# Side-chain choices for a nanobody against Vibrio FlaI

The starting design is a nanobody that sets all three CDR loops against a helical face of FlaI, a Vibrio flagellar rod protein.

Target sequence: MHLRSEFEQLLDVFCEVNHNMSDCLIQEEIDTEEITSLVDTREQLLQKLLQLISQNGQLASLDKWQNAIEETQAIAGLMQEKTNQIGLSLRKYQHGKRSVQQYRKFI

Starting nanobody: EVKLVESGGGLVQPGGSLRLSCAASGFTFRSYIMGWYRQTPGKQRDLVADILSPSLLNYGDSVKGRFTISRDNTKNTVYLQMNSLKPEDTAVYYCARTRRLGSPEGAYWGQGTQVTVSS

Computed backbone of the complex, before any changes:
């Protein structure tokens, strides 16, 4: 599988996980087991995506990556709003948010 | 409701092949880790293989090179192709949805399908 093709396929899943997280977080009663599983899935995808960027930094310039960064930040904000209801540690999200903030500083 | 239904188990001679299938429903299939575990009487369930994507997957050491995990996200199905089967592969095989690659943490389990490798 070509490096860019692999990155884009993983990014598709990453974005879908973000959409599923948003859908979960806007419910009147948040399913904490589901959101915990989606958080874990997204973190594993993020680690692989960052690994691919370390091999080819131009991947971070793709519009789809930039859009995914924006979506991740929006979800991090929503997670902070819902923290008492969710009962999750925000540290996993702060790691992903920190990575996004690093790239936004250089745009 | 999370629902996992295994099929494809059976009796096969050493050196034979089987393909297991697991039909999943009740969740957004593509967004979750899917896997196969196996269990013999009196032992814990052991990881056989799990997969998030074709580039994010694991195999247990005893099955590497012989078994292949795959998933079809359009059919909400995860597969296990088992080649070069040995008597030691005899077990109940469980489909699982899990939180982390390589771990049964947070697993939802299917009912299991028996695989017997015997002369």
């Amino acid at each position: 599988m070509h490096l860019r093709s692999e990155f884009e396929q993983l990014l598709d899943v990453f974005c879908e996980v973000n959409h599923n997280m948003s859908d979960c977080l806007i419910q009147e009663e948040i399913d904490t087991e589901e959101i915990t599983s989606l958080v874990d899935t997204r973190e594993q995808l993020l680690q692989k995506l960052l690994q691919l960027i370390s091999q080819n930094g131009q991947l971070a310039s793709l519009d789809k990556w930039q859009n995914a960064i924006e979506e991740t930040q929006a979800i991090a904000g929503l997670m902070q709003e819902k923290t008492n209801q969710i009962g999750l540690s925000l540290r996993k999200y702060q790691h992903g948010k920190r990575s996004v903030q690093q790239y936004r500083k250089f745009i | 409701e999370v629902k996992l239904v295994e099929s494809g188990g059976g009796l096969v001679q050493p050196g034979g092949s089987l393909r297991l299938s697991c039909a999943a429903s009740g969740f957004t299939f593509r967004s979750y880790i899917m896997g196969w575990y196996r269990q013999t009487p009196g032992k814990q369930r052991d990881l056989v293989a799990d997969i998030l994507s074709p580039s994010l997957l694991n195999y247990g050491d005893s099955v590497k090179g012989r078994f292949t995990i795959s998933r079809d996200n359009t059919k909400n199905t995860v597969y296990l192709q088992m080649n070069s089967l040995k008597p030691e592969d005899t077990a109940v095989y469980y489909c699982a949805r899990t939180r982390r690659l390589g771990s049964p943490e947070g697993a939802y389990w299917g009912q299991g399908t028996q695989v017997t490798v015997s002369s």

Numbering is sequential along each chain, not by an antibody scheme. CDR1 reaches target Glu16, Asn20 and Leu38, CDR2 covers a hydrophobic patch around target Leu10 and Leu45, and CDR3 meets target Glu33, Asp40 and Gln44. All structures and binding outcomes here are computed, with nothing measured. Each design is built from, and compared with, the best design so far.

## CDR1 and CDR2 along the helices

The first design has asparagine in place of Arg30, which touches target Val13 and salt-bridges Glu16, and alanine in place of Ser55, which hydrogen-bonds to target Glu6. Predicted affinity rises, and both changes carry forward. Asn30 hydrogen-bonds to target Glu16, while Ala55 rests against target Glu6 and Leu10. A methyl group may suit that leucine, but neither change can be credited alone.

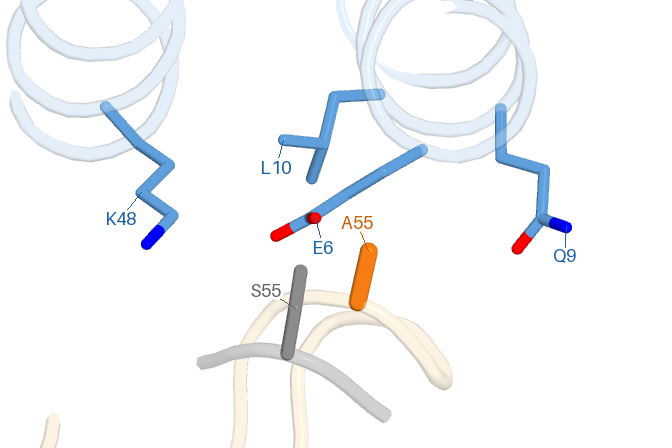
Alanine (orange) in place of Ser55 (gray), with target Glu6, Gln9, Leu10 and Lys48 (blue). Throughout, dashed lines are the polar contacts of just the one model drawn; the text follows the consensus of the predictions, so the two can differ.

Tyrosine in place of Asn30, the partner of target Glu16, reduces predicted binding. Tyr30 keeps the hydrogen bond and adds packing against that glutamate, so the contacts do not explain the loss.

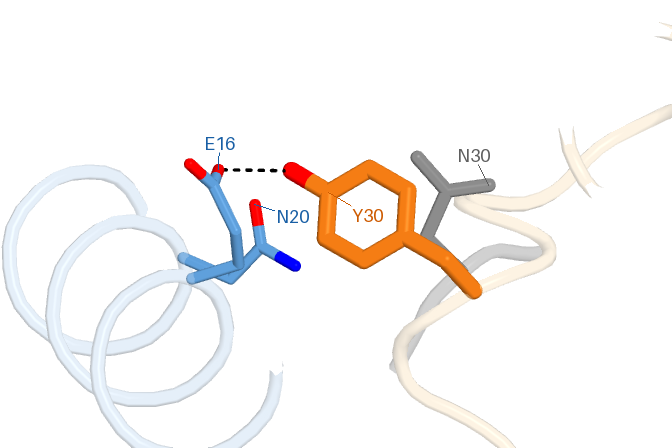
Tyrosine in place of Asn30, with target Glu16 and Asn20.

Next comes asparagine in place of Ser53, which only grazes target Leu10 and Val13. The modelled interaction gets much weaker. Asn53 presses against both, probably placing its polar amide where nothing compensates for lost water.

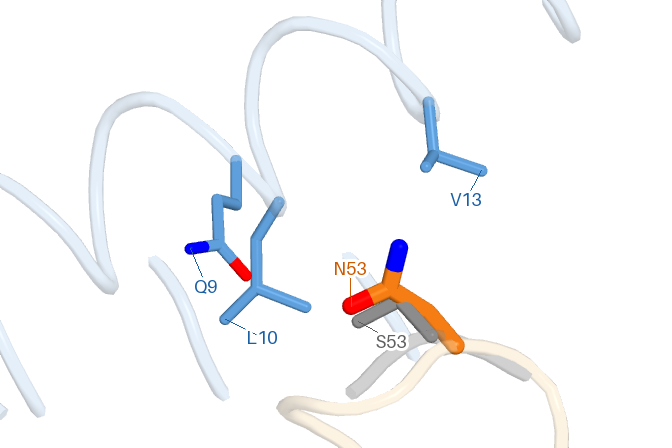
Asparagine in place of Ser53, with target Gln9, Leu10 and Val13.

Phenylalanine in place of Leu56 alters a contact with target Leu10, Leu45 and Lys48. This is predicted to be advantageous and is kept. The ring lies against target Gln44 and Leu45, and the pose shifts: binder Thr28 and Ser31 leave target Asn20 for Glu34. The benefit could come from the ring, the reseated CDR1 or both.

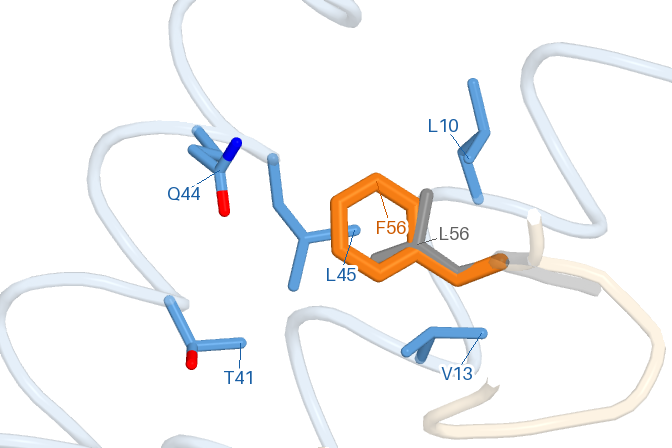
Phenylalanine in place of Leu56, with target Gln44 and Leu45, the old binder overlaid on the new pose.

## CDR3 and its polar partners

One design combines tyrosine in place of Leu101, whose backbone hydrogen-bonds to target Gln44, with arginine in place of Tyr108, which lies against target Glu33. Predicted affinity falls sharply. The backbone bond survives and Arg108 salt-bridges target Glu33, but CDR1 loses target Glu34. That loss may outweigh the new charge pair, though either change could be responsible.

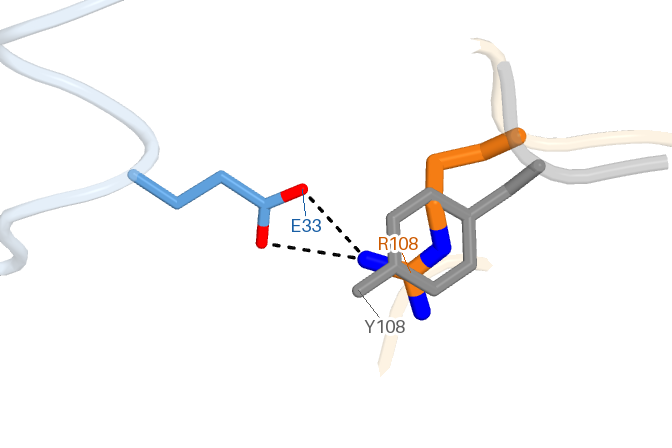
Arginine in place of Tyr108, with target Glu33.

## Binder positions 56 and 28

Tyrosine in place of Phe56 adds a hydroxyl to the ring touching target Gln44 and Leu45. Predicted binding is greatly reduced. In a shifted pose, Tyr56 meets target Leu10, Gln44 and Lys48 but leaves Leu45, and CDR1 loses target Glu34. The hydroxyl seems poorly suited to the ring's hydrophobic seat.

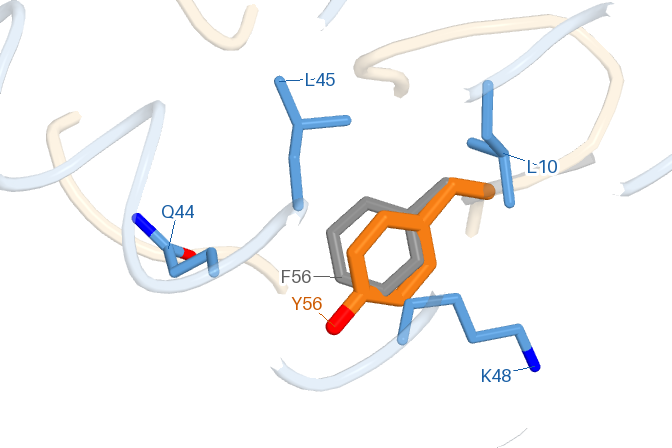
Tyrosine in place of Phe56, with target Leu10, Gln44, Leu45 and Lys48, the old binder overlaid on the new pose.

With leucine in place of Thr28, which rests on target Glu34, the modelled interaction gets far weaker. Leu28 meets target Asn20 instead, and binder Ser31 loses target Glu34 and Leu38. A small polar residue probably fits better beside the glutamate.

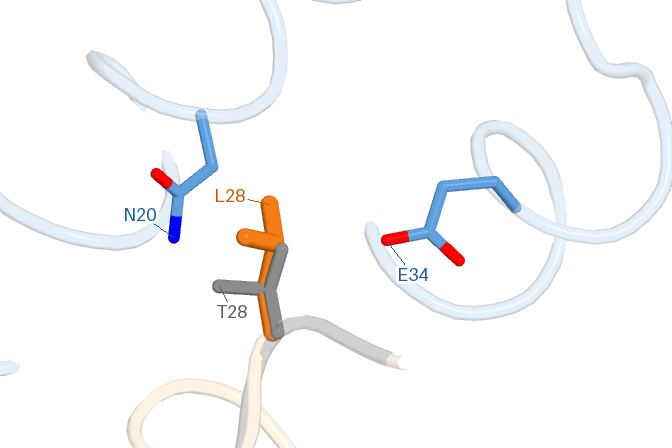
Leucine in place of Thr28, with target Asn20 and Glu34, the old binder overlaid on the new pose.

Asparagine in place of Phe56, again at target Gln44 and Leu45, is predicted to be severely damaging. Asn56 hardly reaches either, and CDR1 lets go of target Glu34. The short amide apparently cannot replace the ring's nonpolar surface.

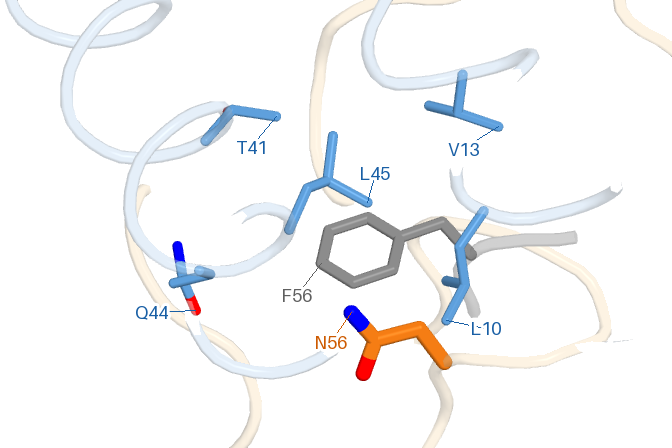
Asparagine in place of Phe56, with target Leu10, Gln44 and Leu45.

Histidine in place of Thr28 changes the contact with target Glu34, and predicted affinity falls. His28 hydrogen-bonds to that glutamate and touches target Asn20, but the pose shifts and binder Ser31 loses target Glu34 and Leu38. As with leucine, extra bulk may displace the loop.

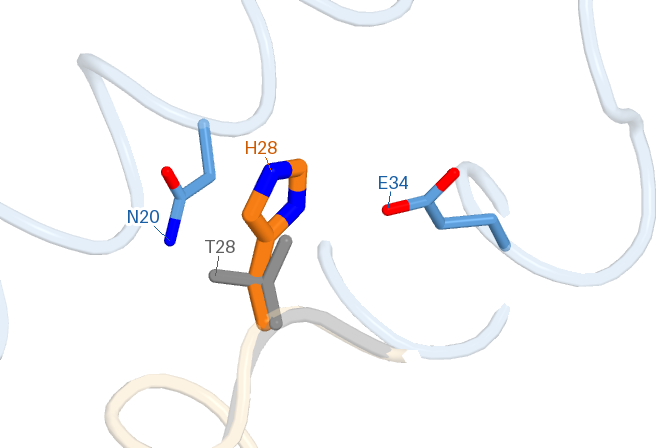
Histidine in place of Thr28, with target Asn20 and Glu34, the old binder overlaid on the new pose.

## Binder position 52 and the central interface

The next design puts isoleucine in place of Leu52, which only brushes target Val13, Val17 and Thr41. Predicted binding is reduced. Ile52 packs against the threonine alone, and despite new contacts elsewhere, binder Arg100 loses its packing on target Asp40. Rearranging the same volume seems not to close the gap to the valines.

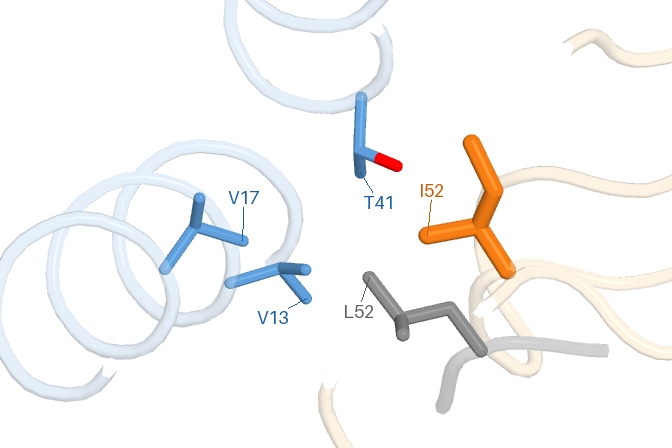
Isoleucine in place of Leu52, with target Val13, Val17 and Thr41.

Phenylalanine in place of Leu52 puts a ring at the same loose contact. The modelled interaction gets stronger, and this becomes the best design so far. Phe52 packs against target Val13, Val17 and Thr41, likely filling nonpolar space that leucine leaves open.

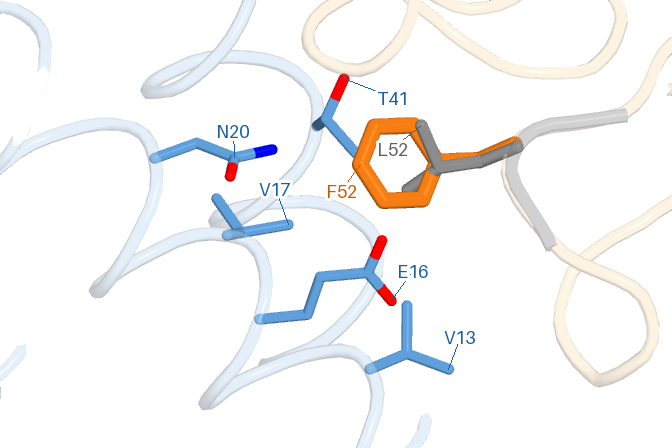
Phenylalanine in place of Leu52, with target Val13, Val17 and Thr41.

Another design pairs glutamate in place of Phe56 with tyrosine in place of Arg99. Phe56 now spans target Val13, Thr41, Gln44, Leu45 and Lys48, while Arg99 lies along target Thr36 and Ser37 and salt-bridges Asp40. Predicted affinity falls steeply. The binder cannot be placed reliably, so no new contacts can be read. Putting charge on a hydrophobic patch and removing a salt bridge are both plausible causes.

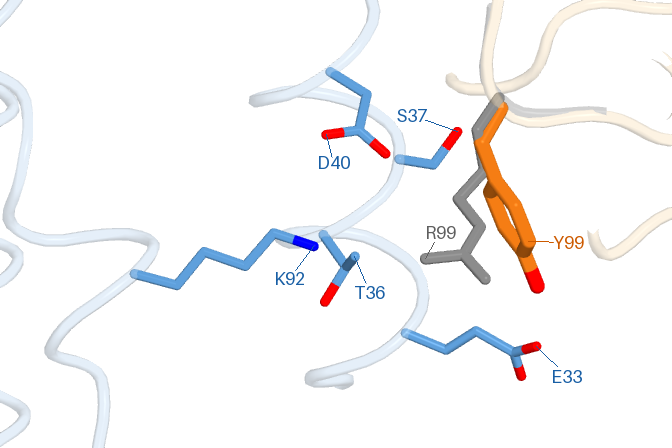
Tyrosine in place of Arg99, overlaid on the earlier pose, with target Thr36, Ser37 and Asp40.

Glutamate in place of Phe52, the ring against target Val13, Val17 and Thr41, is predicted to be damaging. Glu52 gives up that packing and sits near target Glu16, where like charges probably repel.

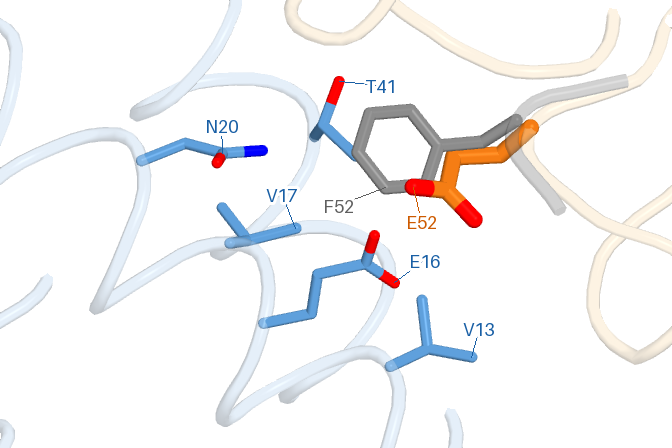
Glutamate in place of Phe52, with target Val13, Glu16 and Val17.

## Contacts across the three loops

Asparagine in place of Tyr32 comes together with leucine in place of Phe56. Tyr32 touches target Glu34 and Ser37 and hydrogen-bonds to the glutamate's backbone, while Phe56 covers the patch around target Leu45. The modelled interaction gets much weaker. Asn32 only hydrogen-bonds to target Ser37, and Leu56 misses target Thr41 and Gln44. Losing either ring could contribute.

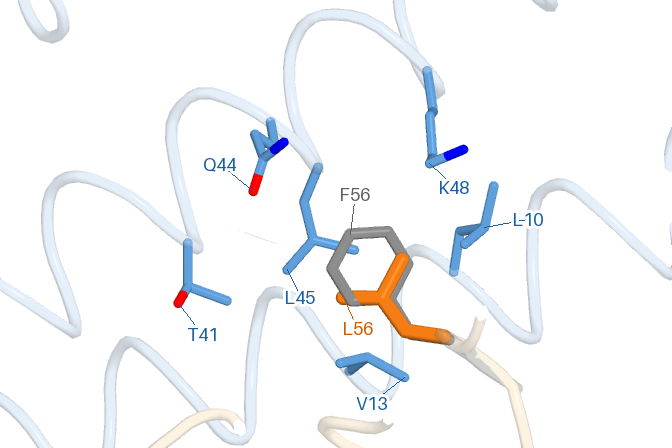
Leucine in place of Phe56, with target Val13, Thr41, Gln44, Leu45 and Lys48.

Threonine in place of Tyr108, which touches and hydrogen-bonds to target Glu33, is predicted to be tolerated, with no clear gain or loss. Thr108 makes no lasting target contact, suggesting that this interaction is dispensable. The change is not kept.

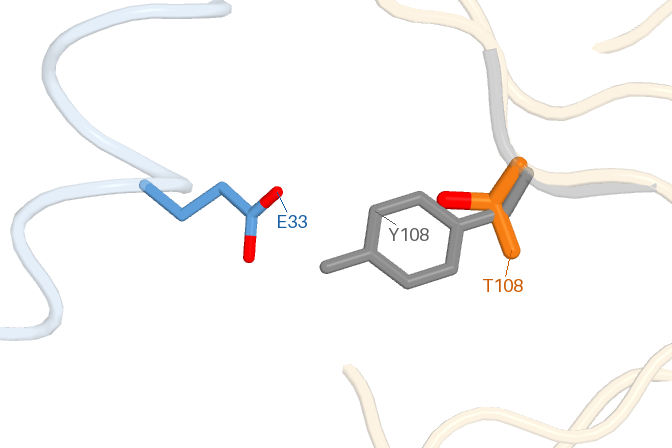
Threonine in place of Tyr108, with target Glu33.

With lysine in place of Asn30, whose backbone now hydrogen-bonds to target Asn20, predicted binding is essentially unchanged. Lys30 keeps that bond, packs against the same residue and salt-bridges target Asp23. The charge pair may only repay the cost of displacing water. Asn30 stays.

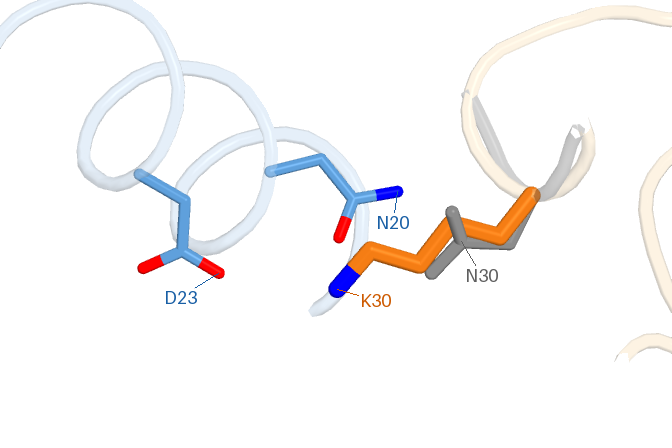
Lysine in place of Asn30, with target Asn20 and Asp23.

Isoleucine in place of Phe56 puts a branched chain on the patch around target Leu45. Predicted binding is greatly reduced. Ile56 retains target Leu45 and Lys48 but loses Val13, Thr41 and Gln44, so hydrophobicity without the ring's reach appears insufficient.

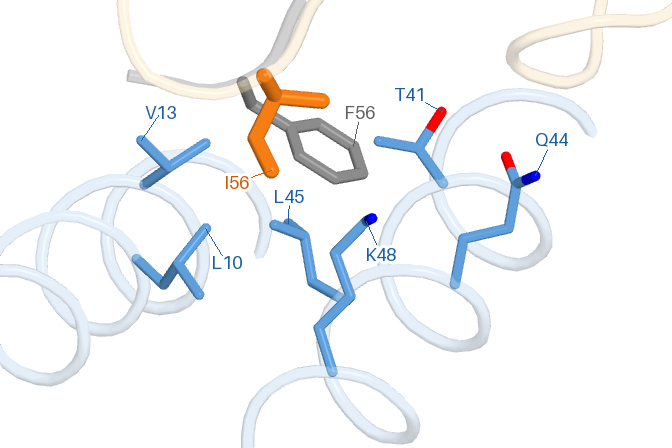
Isoleucine in place of Phe56, with target Val13, Thr41, Gln44, Leu45 and Lys48.

Lysine in place of Tyr32 brings positive charge to the contact with target Glu34 and Ser37. Predicted affinity falls a long way. Lys32 touches only the serine, and binder Thr28 and Ser31 each lose a contact with target Glu34. Tyrosine's shape and hydroxyl probably matter more here than an opposite charge.

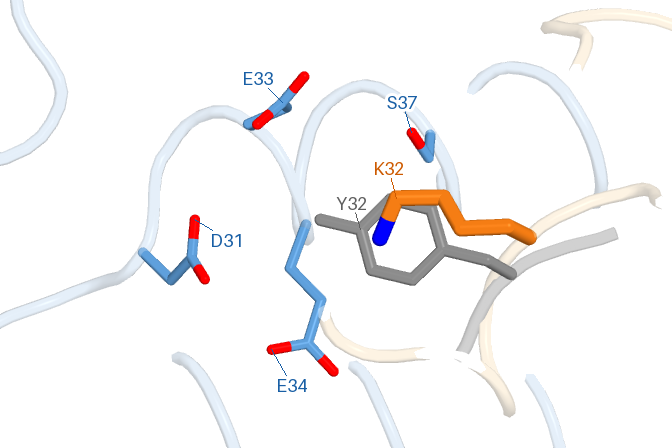
Lysine in place of Tyr32, with target Asp31, Glu33, Glu34 and Ser37.

## The whole interface

The best design overall has asparagine in place of Arg30, alanine in place of Ser55, and phenylalanine in place of both Leu52 and Leu56. Its interface is confidently modelled, and predicted binding is greatly improved over the start.

Final nanobody: EVKLVESGGGLVQPGGSLRLSCAASGFTFNSYIMGWYRQTPGKQRDLVADIFSPAFLNYGDSVKGRFTISRDNTKNTVYLQMNSLKPEDTAVYYCARTRRLGSPEGAYWGQGTQVTVSS

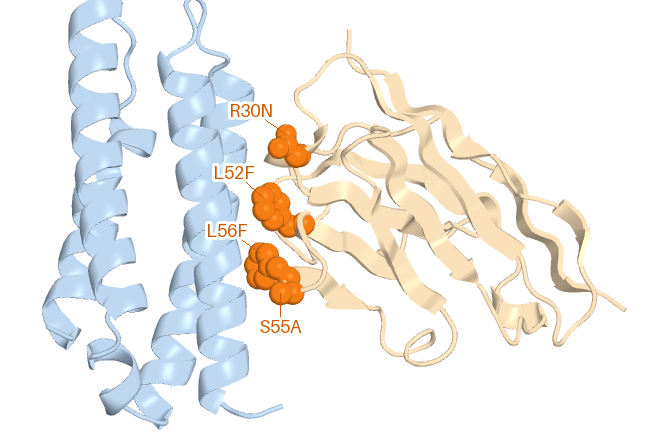
The final complex, with the target pale blue, the binder pale orange and side chains that differ from the start as orange spheres.

The predictions favor phenylalanine at binder positions 52 and 56, covering the surface formed by target Val13, Val17, Thr41 and Leu45. In CDR1 they favor small, polar Thr28 and aromatic Tyr32, which join Ser31 around target Glu34, and in CDR2 a small residue at position 53. Binder Arg99 pairs with target Asp40 and looks worth keeping, although it is never changed alone. There is more freedom at binder position 108, which accepts threonine, and at position 30, which accepts lysine but not tyrosine.

The predictions disfavor smaller or more polar residues at binder position 56, even tyrosine, along with isoleucine or glutamate at 52, lysine at 32 and added bulk at 28 or 53. On this face of FlaI, predicted affinity responds better to well-fitted nonpolar rings than to an extra salt bridge.